# A nanobody against a gamma-butyrobetaine hydroxylase-like domain

The target is the gamma-butyrobetaine hydroxylase-like N-terminal domain-containing protein from Planctomycetota.

Target sequence: MSPQPAGLSLPSPDRLQIDWSDGMRRQYPIKQLREACPCATCREKHSQPAKPADLRSLKILTNEELQPLRIVKMQPLGNYAYNIAFSDGHDTGIFTLELLRELGEQVAS

Starting nanobody, numbered sequentially: QVQLVESGGGLVQAGGSLRLSCAASGFTSKVWRMEWYRQAPGKEREGVAYIDSDGHGTRYADSVKGRFTISRDNAKNTVYLQMNSLKPEDTAVYYCNVYVITVSRGLSPYWGQGTQVTVSA

Modelled complex:
Amino acid sequence: MSPQPAGLSLPSPDRLQIDWSDGMRRQYPIKQLREACPCATCREKHSQPAKPADLRSLKILTNEELQPLRIVKMQPLGNYAYNIAFSDGHDTGIFTLELLRELGEQVAS
Amino acid sequence: QVQLVESGGGLVQAGGSLRLSCAASGFTSKVWRMEWYRQAPGKEREGVAYIDSDGHGTRYADSVKGRFTISRDNAKNTVYLQMNSLKPEDTAVYYCNVYVITVSRGLSPYWGQGTQVTVSA
Repeated sequence: MSPQPAGLSLPSPDRLQIDWSDGMRRQYPIKQLREACPCATCREKHSQPAKPADLRSLKILTNEELQPLRIVKMQPLGNYAYNIAFSDGHDTGIFTLELLRELGEQVAS
Repeated sequence: QVQLVESGGGLVQAGGSLRLSCAASGFTSKVWRMEWYRQAPGKEREGVAYIDSDGHGTRYADSVKGRFTISRDNAKNTVYLQMNSLKPEDTAVYYCNVYVITVSRGLSPYWGQGTQVTVSA
């Protein structure tokens, strides 16, 4: 039986926490999630970004736009992934549950 | 059904004060994060303040720092924005934004309809 998310929380604006059905609890700095986004791997395979919208979203930054990176949406995709959108406009990241169990840091209860 | 009820907007003279409220209902537990945004005519919507689930993580736009205070009542899932020393530049529609997070739906933002704040010279 594969572990499944049993709890989901944002303990701070820059951290995601997943509590897993096997008792493991992991925290993910949102910057780490953004840097580990599977789209970067897909881009290397396809040699091109999926959309120029990320570049358009980043053209003009205010002082408020220089705030720490945040998750702005997180959508379940079936029973084995989340689509995570970030405050820099990147919204194509599909993070499988397998990947999410590998990323981040295990934390005490 | 998730509902957001915003109140407290209105017309006020420069230098005056207003207190905005946003009550969130229809959640099974607590709202993890609550924010205020505003949008002036002809401008993009901008963040004003946010507060995290334990009430300690607060942040303000530079333009309102020292004048506005965000707070929340977790028992009522209500966020407040105390606005002091109001300026004509603060004139905008103010929007409450709350985030609900669940395993089955992930992180889902909800927006209020907005409340008008008008600061006259």

All structures and binding effects described here are computed, not measured.

## The CDR3 and CDR2 loops

Trial 1 makes S104L and G106N in the binder's CDR3. The starting design has no reliable placement on the target, so neither old residue has known contacts. Predicted binding is worse than that of the start, and the variant is also unplaced, leaving no contacts to explain why.

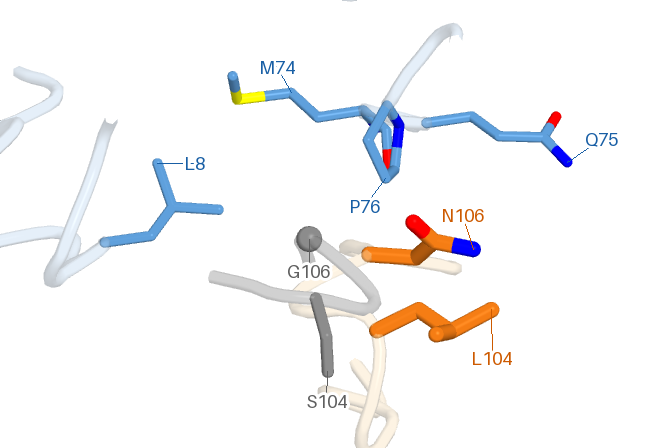
G106N and S104L near target Leu8, Met74, Gln75 and Pro76, with old side chains gray, new ones orange and target residues blue. These views use one predicted model apiece and draw its polar contacts as dashes; the text counts only contacts that most of the models share.

Trial 2 combines Y50F in CDR2 with I101V, V103L and S104G in CDR3. Swapped into the starting design, these mutations are predicted to impair binding. The pose stays uncertain.

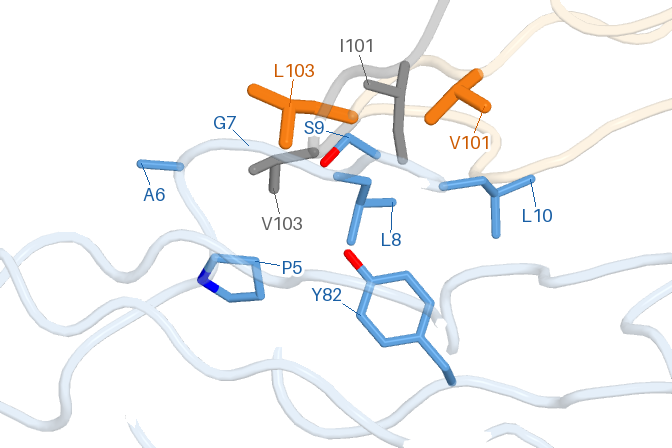
V103L and I101V with target Pro5 through Leu10 and Tyr82.

Trial 3 changes CDR3 with I101V, T102D, R105W and G106S. With these applied, binding is expected to be reduced. Trading a positive charge for a negative one and adding a large ring produces no credible complex.

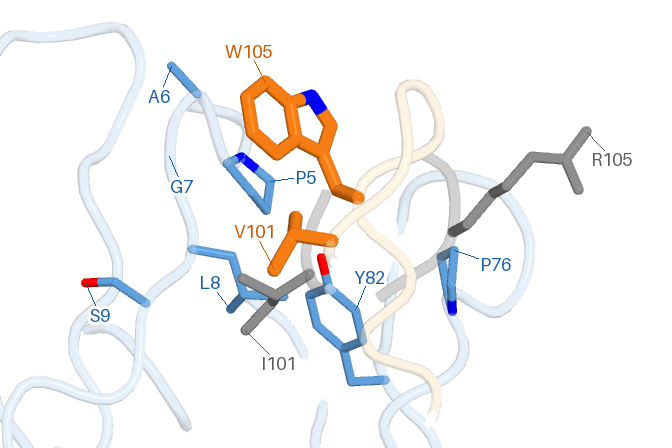
R105W and I101V with target Pro5 through Ser9, Pro76 and Tyr82.

Trial 4 brings together Y50V, V103I, R105N and L107F. Modeling suggests that the binder loses affinity, and it again finds no settled position.

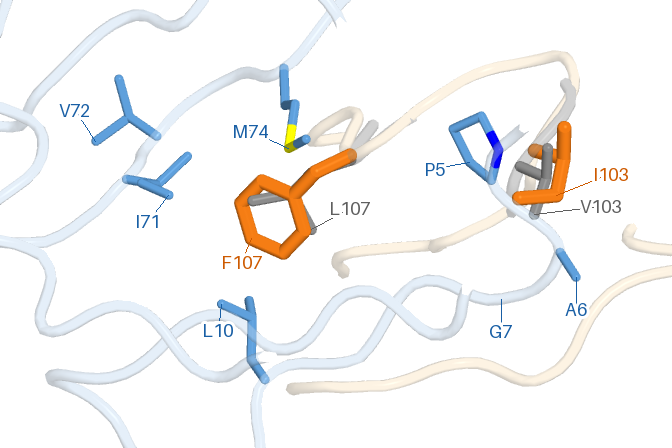
L107F and V103I with target Pro5, Ala6, Gly7, Leu10, Val72 and Met74.

Trial 5 tries Y50K, R105S, G106S and L107F. Once they are introduced, the nanobody becomes a weaker predicted binder, still without a dependable pose. Phe107 appears in both this trial and the previous one, but has too much company to take the blame.

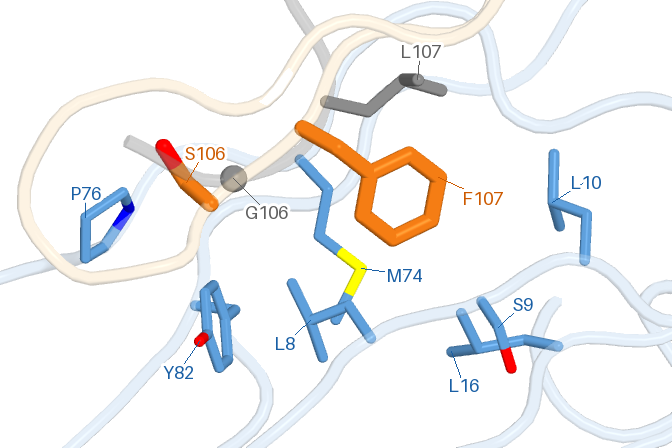
L107F and G106S with target Leu8, Leu10, Leu16, Met74 and Tyr82.

Trial 6 makes L107R and P109L, adding a charge to CDR3 and removing a rigid proline. This binder is predicted to stick worse than the start, and its placement remains unresolved.

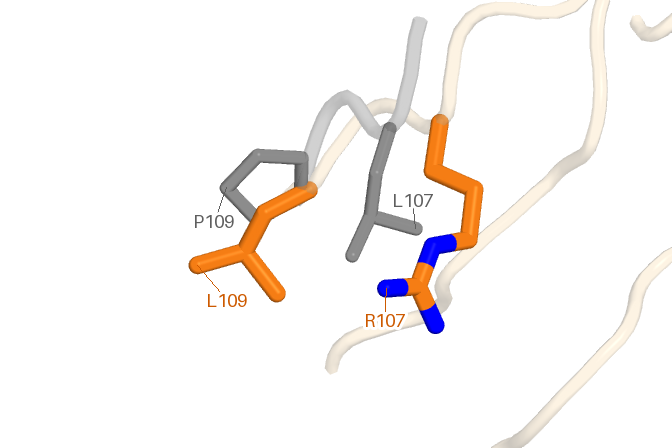
L107R and P109L, with the old binder laid onto the new pose and no target residue close enough to draw.

Trial 7 makes R105V and L107I, again at CDR3 positions without known contacts. Predicted binding is better than that of the start, and this becomes the best design so far.

A defined pose now appears. Binder Ile107 rests against target Leu10 and Met74 and forms a backbone-to-backbone hydrogen bond with Met74, while binder Val105 grazes target Met74, Gln75 and Pro76. Valine and isoleucine branch at the beta carbon and favor an extended backbone, so they may help CDR3 lie along the target's strand. Neither is tested alone.

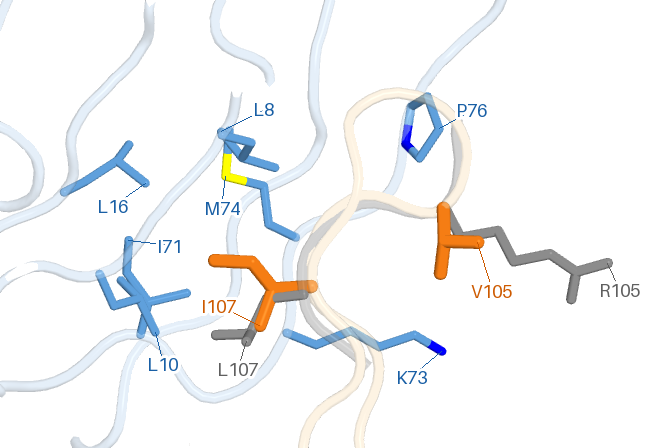
L107I and R105V with target Leu8, Leu10, Lys73, Met74 and Pro76.

## CDR3 and the target's strands

Trial 8 makes Y99H and V103I. Binder Tyr99 lies against target Val72. Binder Val103 covers target Pro5, Ala6 and Gly7, and its backbone hydrogen-bonds to Tyr82. Swapped into the best design so far, the pair impairs predicted binding. The pose becomes uncertain, perhaps because this interface tolerates little change in shape.

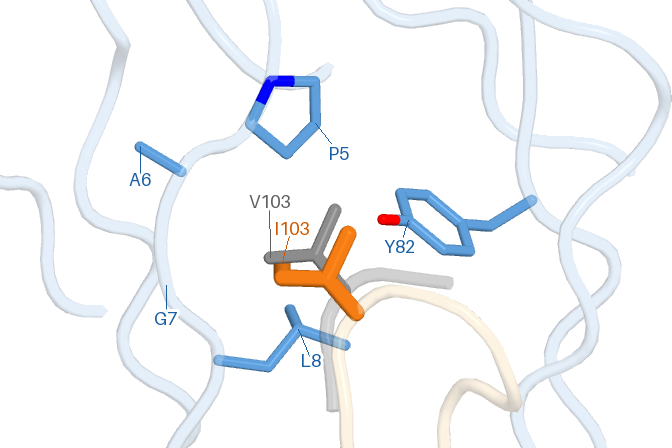
V103I with target Pro5 through Leu8 and Tyr82.

Trial 9 applies Y99K, I101Q, G106I and P109Y. Besides the Tyr99 contact, binder Ile101 meets target Leu8 and Leu10, Gly106 brushes Leu8, Met74, Pro76 and Tyr82, and Pro109 leans on Lys73. With these mutations, binding is expected to be greatly reduced, and no reliable pose remains. Polar side chains probably suit the hydrophobic contacts poorly, and isoleucine may crowd the space around the glycine.

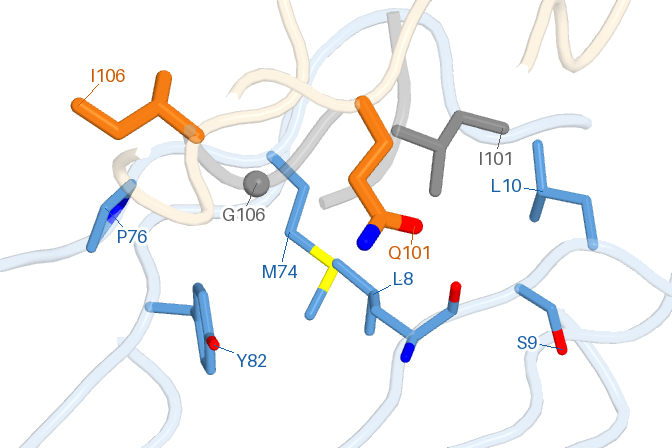
G106I and I101Q, laid onto the earlier design's pose, with target Leu8, Leu10, Met74, Pro76 and Tyr82.

Trial 10 pairs Y50F with V103R. Binder Tyr50 sits against target Pro13, and Val103 against Pro5 through Gly7. Modeling suggests a large loss of affinity, and the placement becomes unreliable. Phenylalanine keeps the ring at position 50, so the likelier cause is a long, charged arginine on a small nonpolar patch.

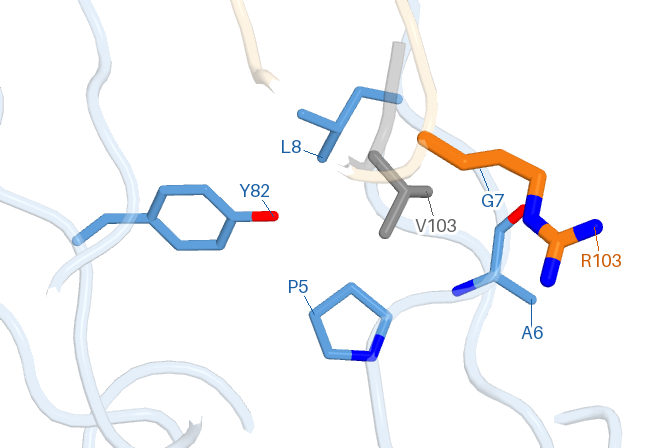
V103R with target Pro5 through Leu8 and Tyr82.

Trial 11 makes T28S in CDR1 and S108W in CDR3, where neither old residue touches the target consistently. Once they are introduced, the nanobody becomes a weaker predicted binder. With no trustworthy pose, contacts cannot explain the loss.

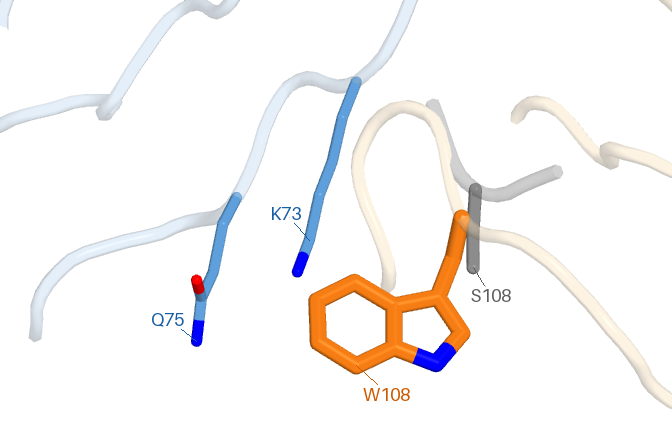
S108W with target Lys73 and Gln75.

Trial 12 makes Y99H and P109W, replacing the binder residues that meet target Val72 and Lys73, respectively. This binder is predicted to stick far worse than the best design so far. It has no settled pose, possibly because both contacts along that strand are disturbed together.

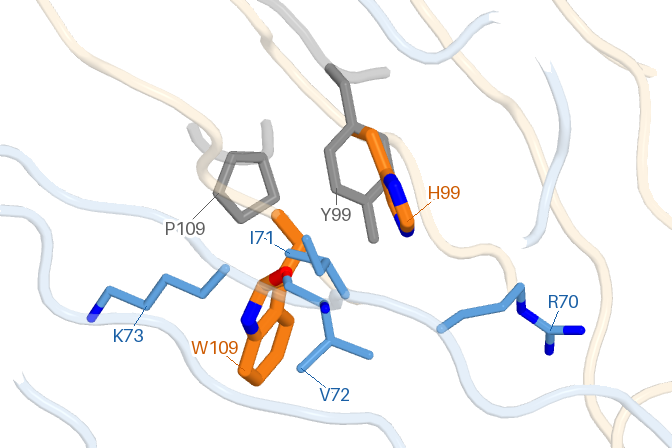
P109W and Y99H with target Arg70 through Lys73.

Trial 13 combines V103I and P109W, altering the contacts with target Pro5 through Gly7 and with Lys73. Predicted binding is far worse than that of the best design so far, again without a clear placement. Trp109 is common to this loss and the previous one, suggesting that the loop in this form accommodates it poorly.

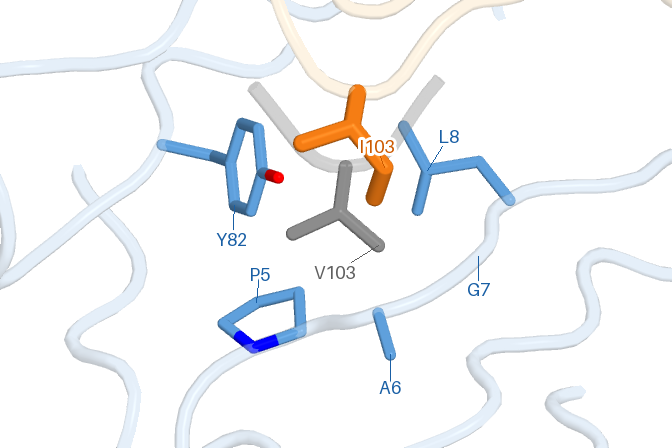
V103I with target Pro5 through Leu8 and Tyr82.

Trial 14 makes T102S, V103I, S108W and P109W. Binder Thr102 only skims target Leu8 and Ser108 has no steady partner, while Val103 and Pro109 hold the contacts just described. Swapped in together, the four boost predicted binding, and all are carried forward.

The pose shifts. Binder Trp108 lies against target Lys73 and Gln75, whose long side chains offer surface for a broad ring. Binder Trp109 meets target Arg70 and Val72 and pairs its backbone with that of Val72. Binder Ile103 extends its patch to target Leu8 but loses the bond to Tyr82, and Ser102 still skims Leu8. Binder Tyr99 leaves target Val72 for Leu10 and hydrogen-bonds to the Ile71 backbone, while the backbone of binder Arg45 bonds to target Gln67.

Unlike proline, tryptophan has a backbone NH available for strand pairing, but that cannot be the whole reason, given trial 13. Adding T102S and S108W reverses that result, although S108W was itself part of a predicted loss in trial 11. The mutations appear to depend on one another.

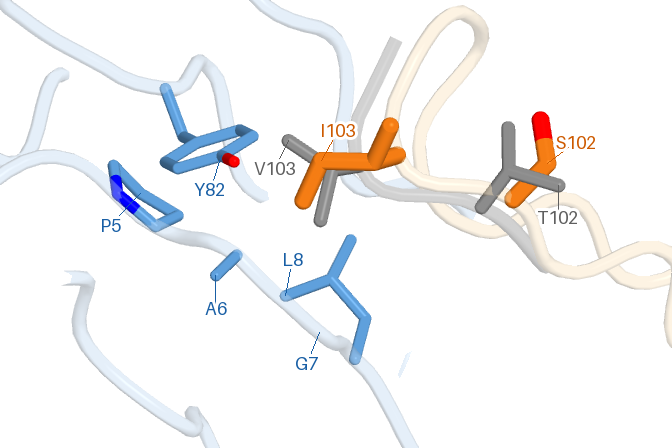
V103I and T102S with target Pro5 through Leu8 and Tyr82.

## CDR1, CDR2 and the edges of CDR3

Trial 15 makes S29G and S104V. Binder Ser29 in CDR1 has no steady contact, and Ser104 lightly touches target Pro76. With both applied, binding is expected to be enhanced, and this becomes the best design so far.

The new residues contact no more than the old ones. Elsewhere, binder Trp32 gains a hydrogen bond to the backbone of target Leu10, and binder Ile107 reaches target Leu8. The benefit is probably indirect, through the shape of the loops.

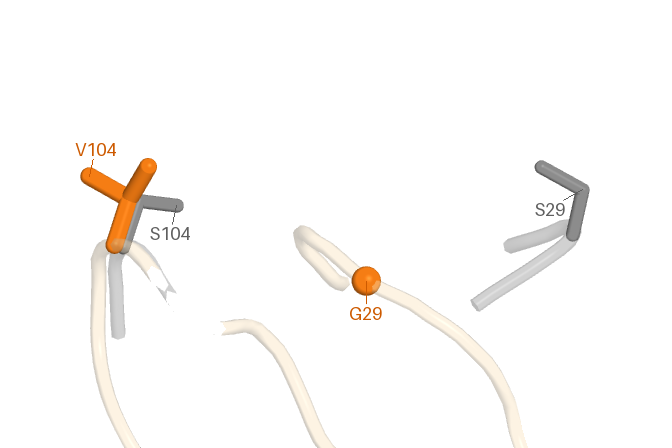
S104V and S29G, with no target residue close enough to draw.

Trial 16 makes T28S and Y99H. Binder Thr28 has no lasting contact, while Tyr99 touches target Leu10 and bonds to the Ile71 backbone. Modeling suggests that the binder retains about the same affinity, and the mutations are not kept. His99 preserves both interactions, and binder Tyr37 gains contact with target Gln67. In this pose, a smaller ring that can donate a hydrogen bond seems sufficient.

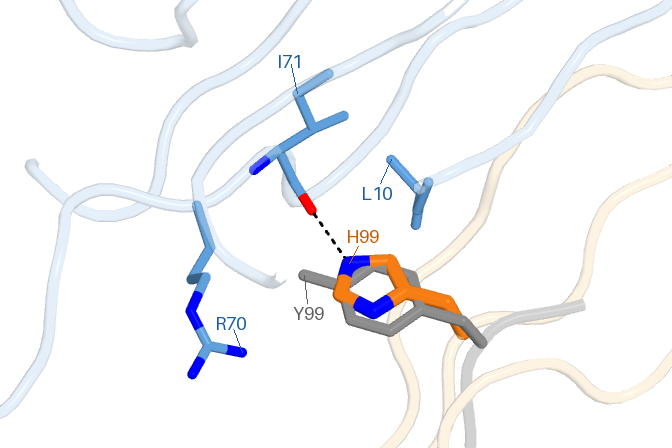
Y99H with target Leu10, Arg70 and Ile71.

Trial 17 pairs Y99H with S53D in CDR2. Binder Tyr99 starts with the same contacts, and Ser53 has no steady ones. Once these mutations are introduced, the nanobody becomes a much weaker predicted binder.

The pose moves, leaving His99 only brushing target Arg70. Binder Ile107 loses target Leu8, and binder Glu44 meets target Lys59. Since His99 was tolerated in trial 16, suspicion falls on Asp53, though it has no steady contact that would explain the effect.

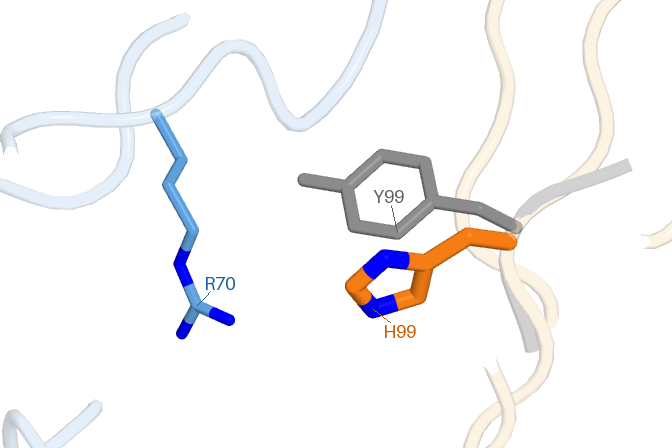
Y99H with target Arg70, the old binder laid onto the new pose.

## The whole interface

The best design overall comes from trial 15 and carries S29G, T102S, V103I, S104V, R105V, L107I, S108W and P109W. Its predicted binding is far better than that of the start, and its interface is modeled with confidence.

Final sequence: QVQLVESGGGLVQAGGSLRLSCAASGFTGKVWRMEWYRQAPGKEREGVAYIDSDGHGTRYADSVKGRFTISRDNAKNTVYLQMNSLKPEDTAVYYCNVYVISIVVGIWWYWGQGTQVTVSA

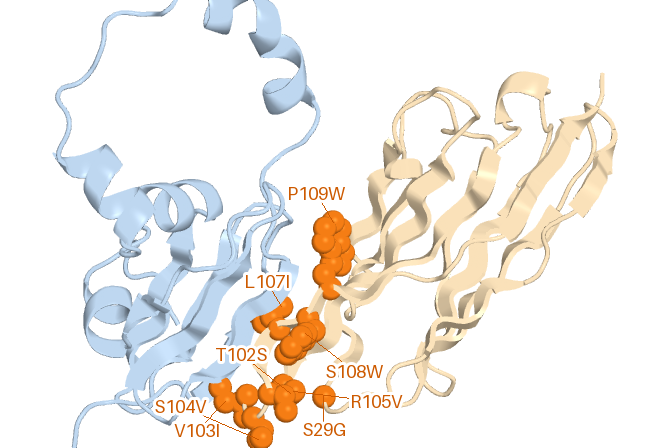
The whole final complex, with the target pale blue, the binder pale orange and side chains that differ from the start as orange spheres.

The predictions favor a CDR3 that covers the target's Pro5 to Leu10 stretch with branched hydrophobic side chains and pairs its backbone with target Val72 and Met74. Binder Ile101 and Ile103 cover that stretch, and Ile107 bridges target Leu8, Leu10 and Met74. Large aromatic residues at binder positions 108 and 109 lie over target Arg70 through Gln75, but are favored only in combination with the changes at 102 and 103. Position 99 suits a ring that touches target Leu10 and can hydrogen-bond to the Ile71 backbone.

Around this core, binder Trp32 and Arg33 hydrogen-bond to the backbone of target Leu10, and binder Tyr50 rests on target Pro13. Target Arg70 takes a salt bridge from binder Glu35 and a hydrogen bond from Tyr37.

The predictions argue against polar or charged side chains at binder positions 101, 103 and 107, lysine at 99, added bulk at 106 and aspartate at 53. Each was tried only alongside other mutations, so these cautions remain inferences.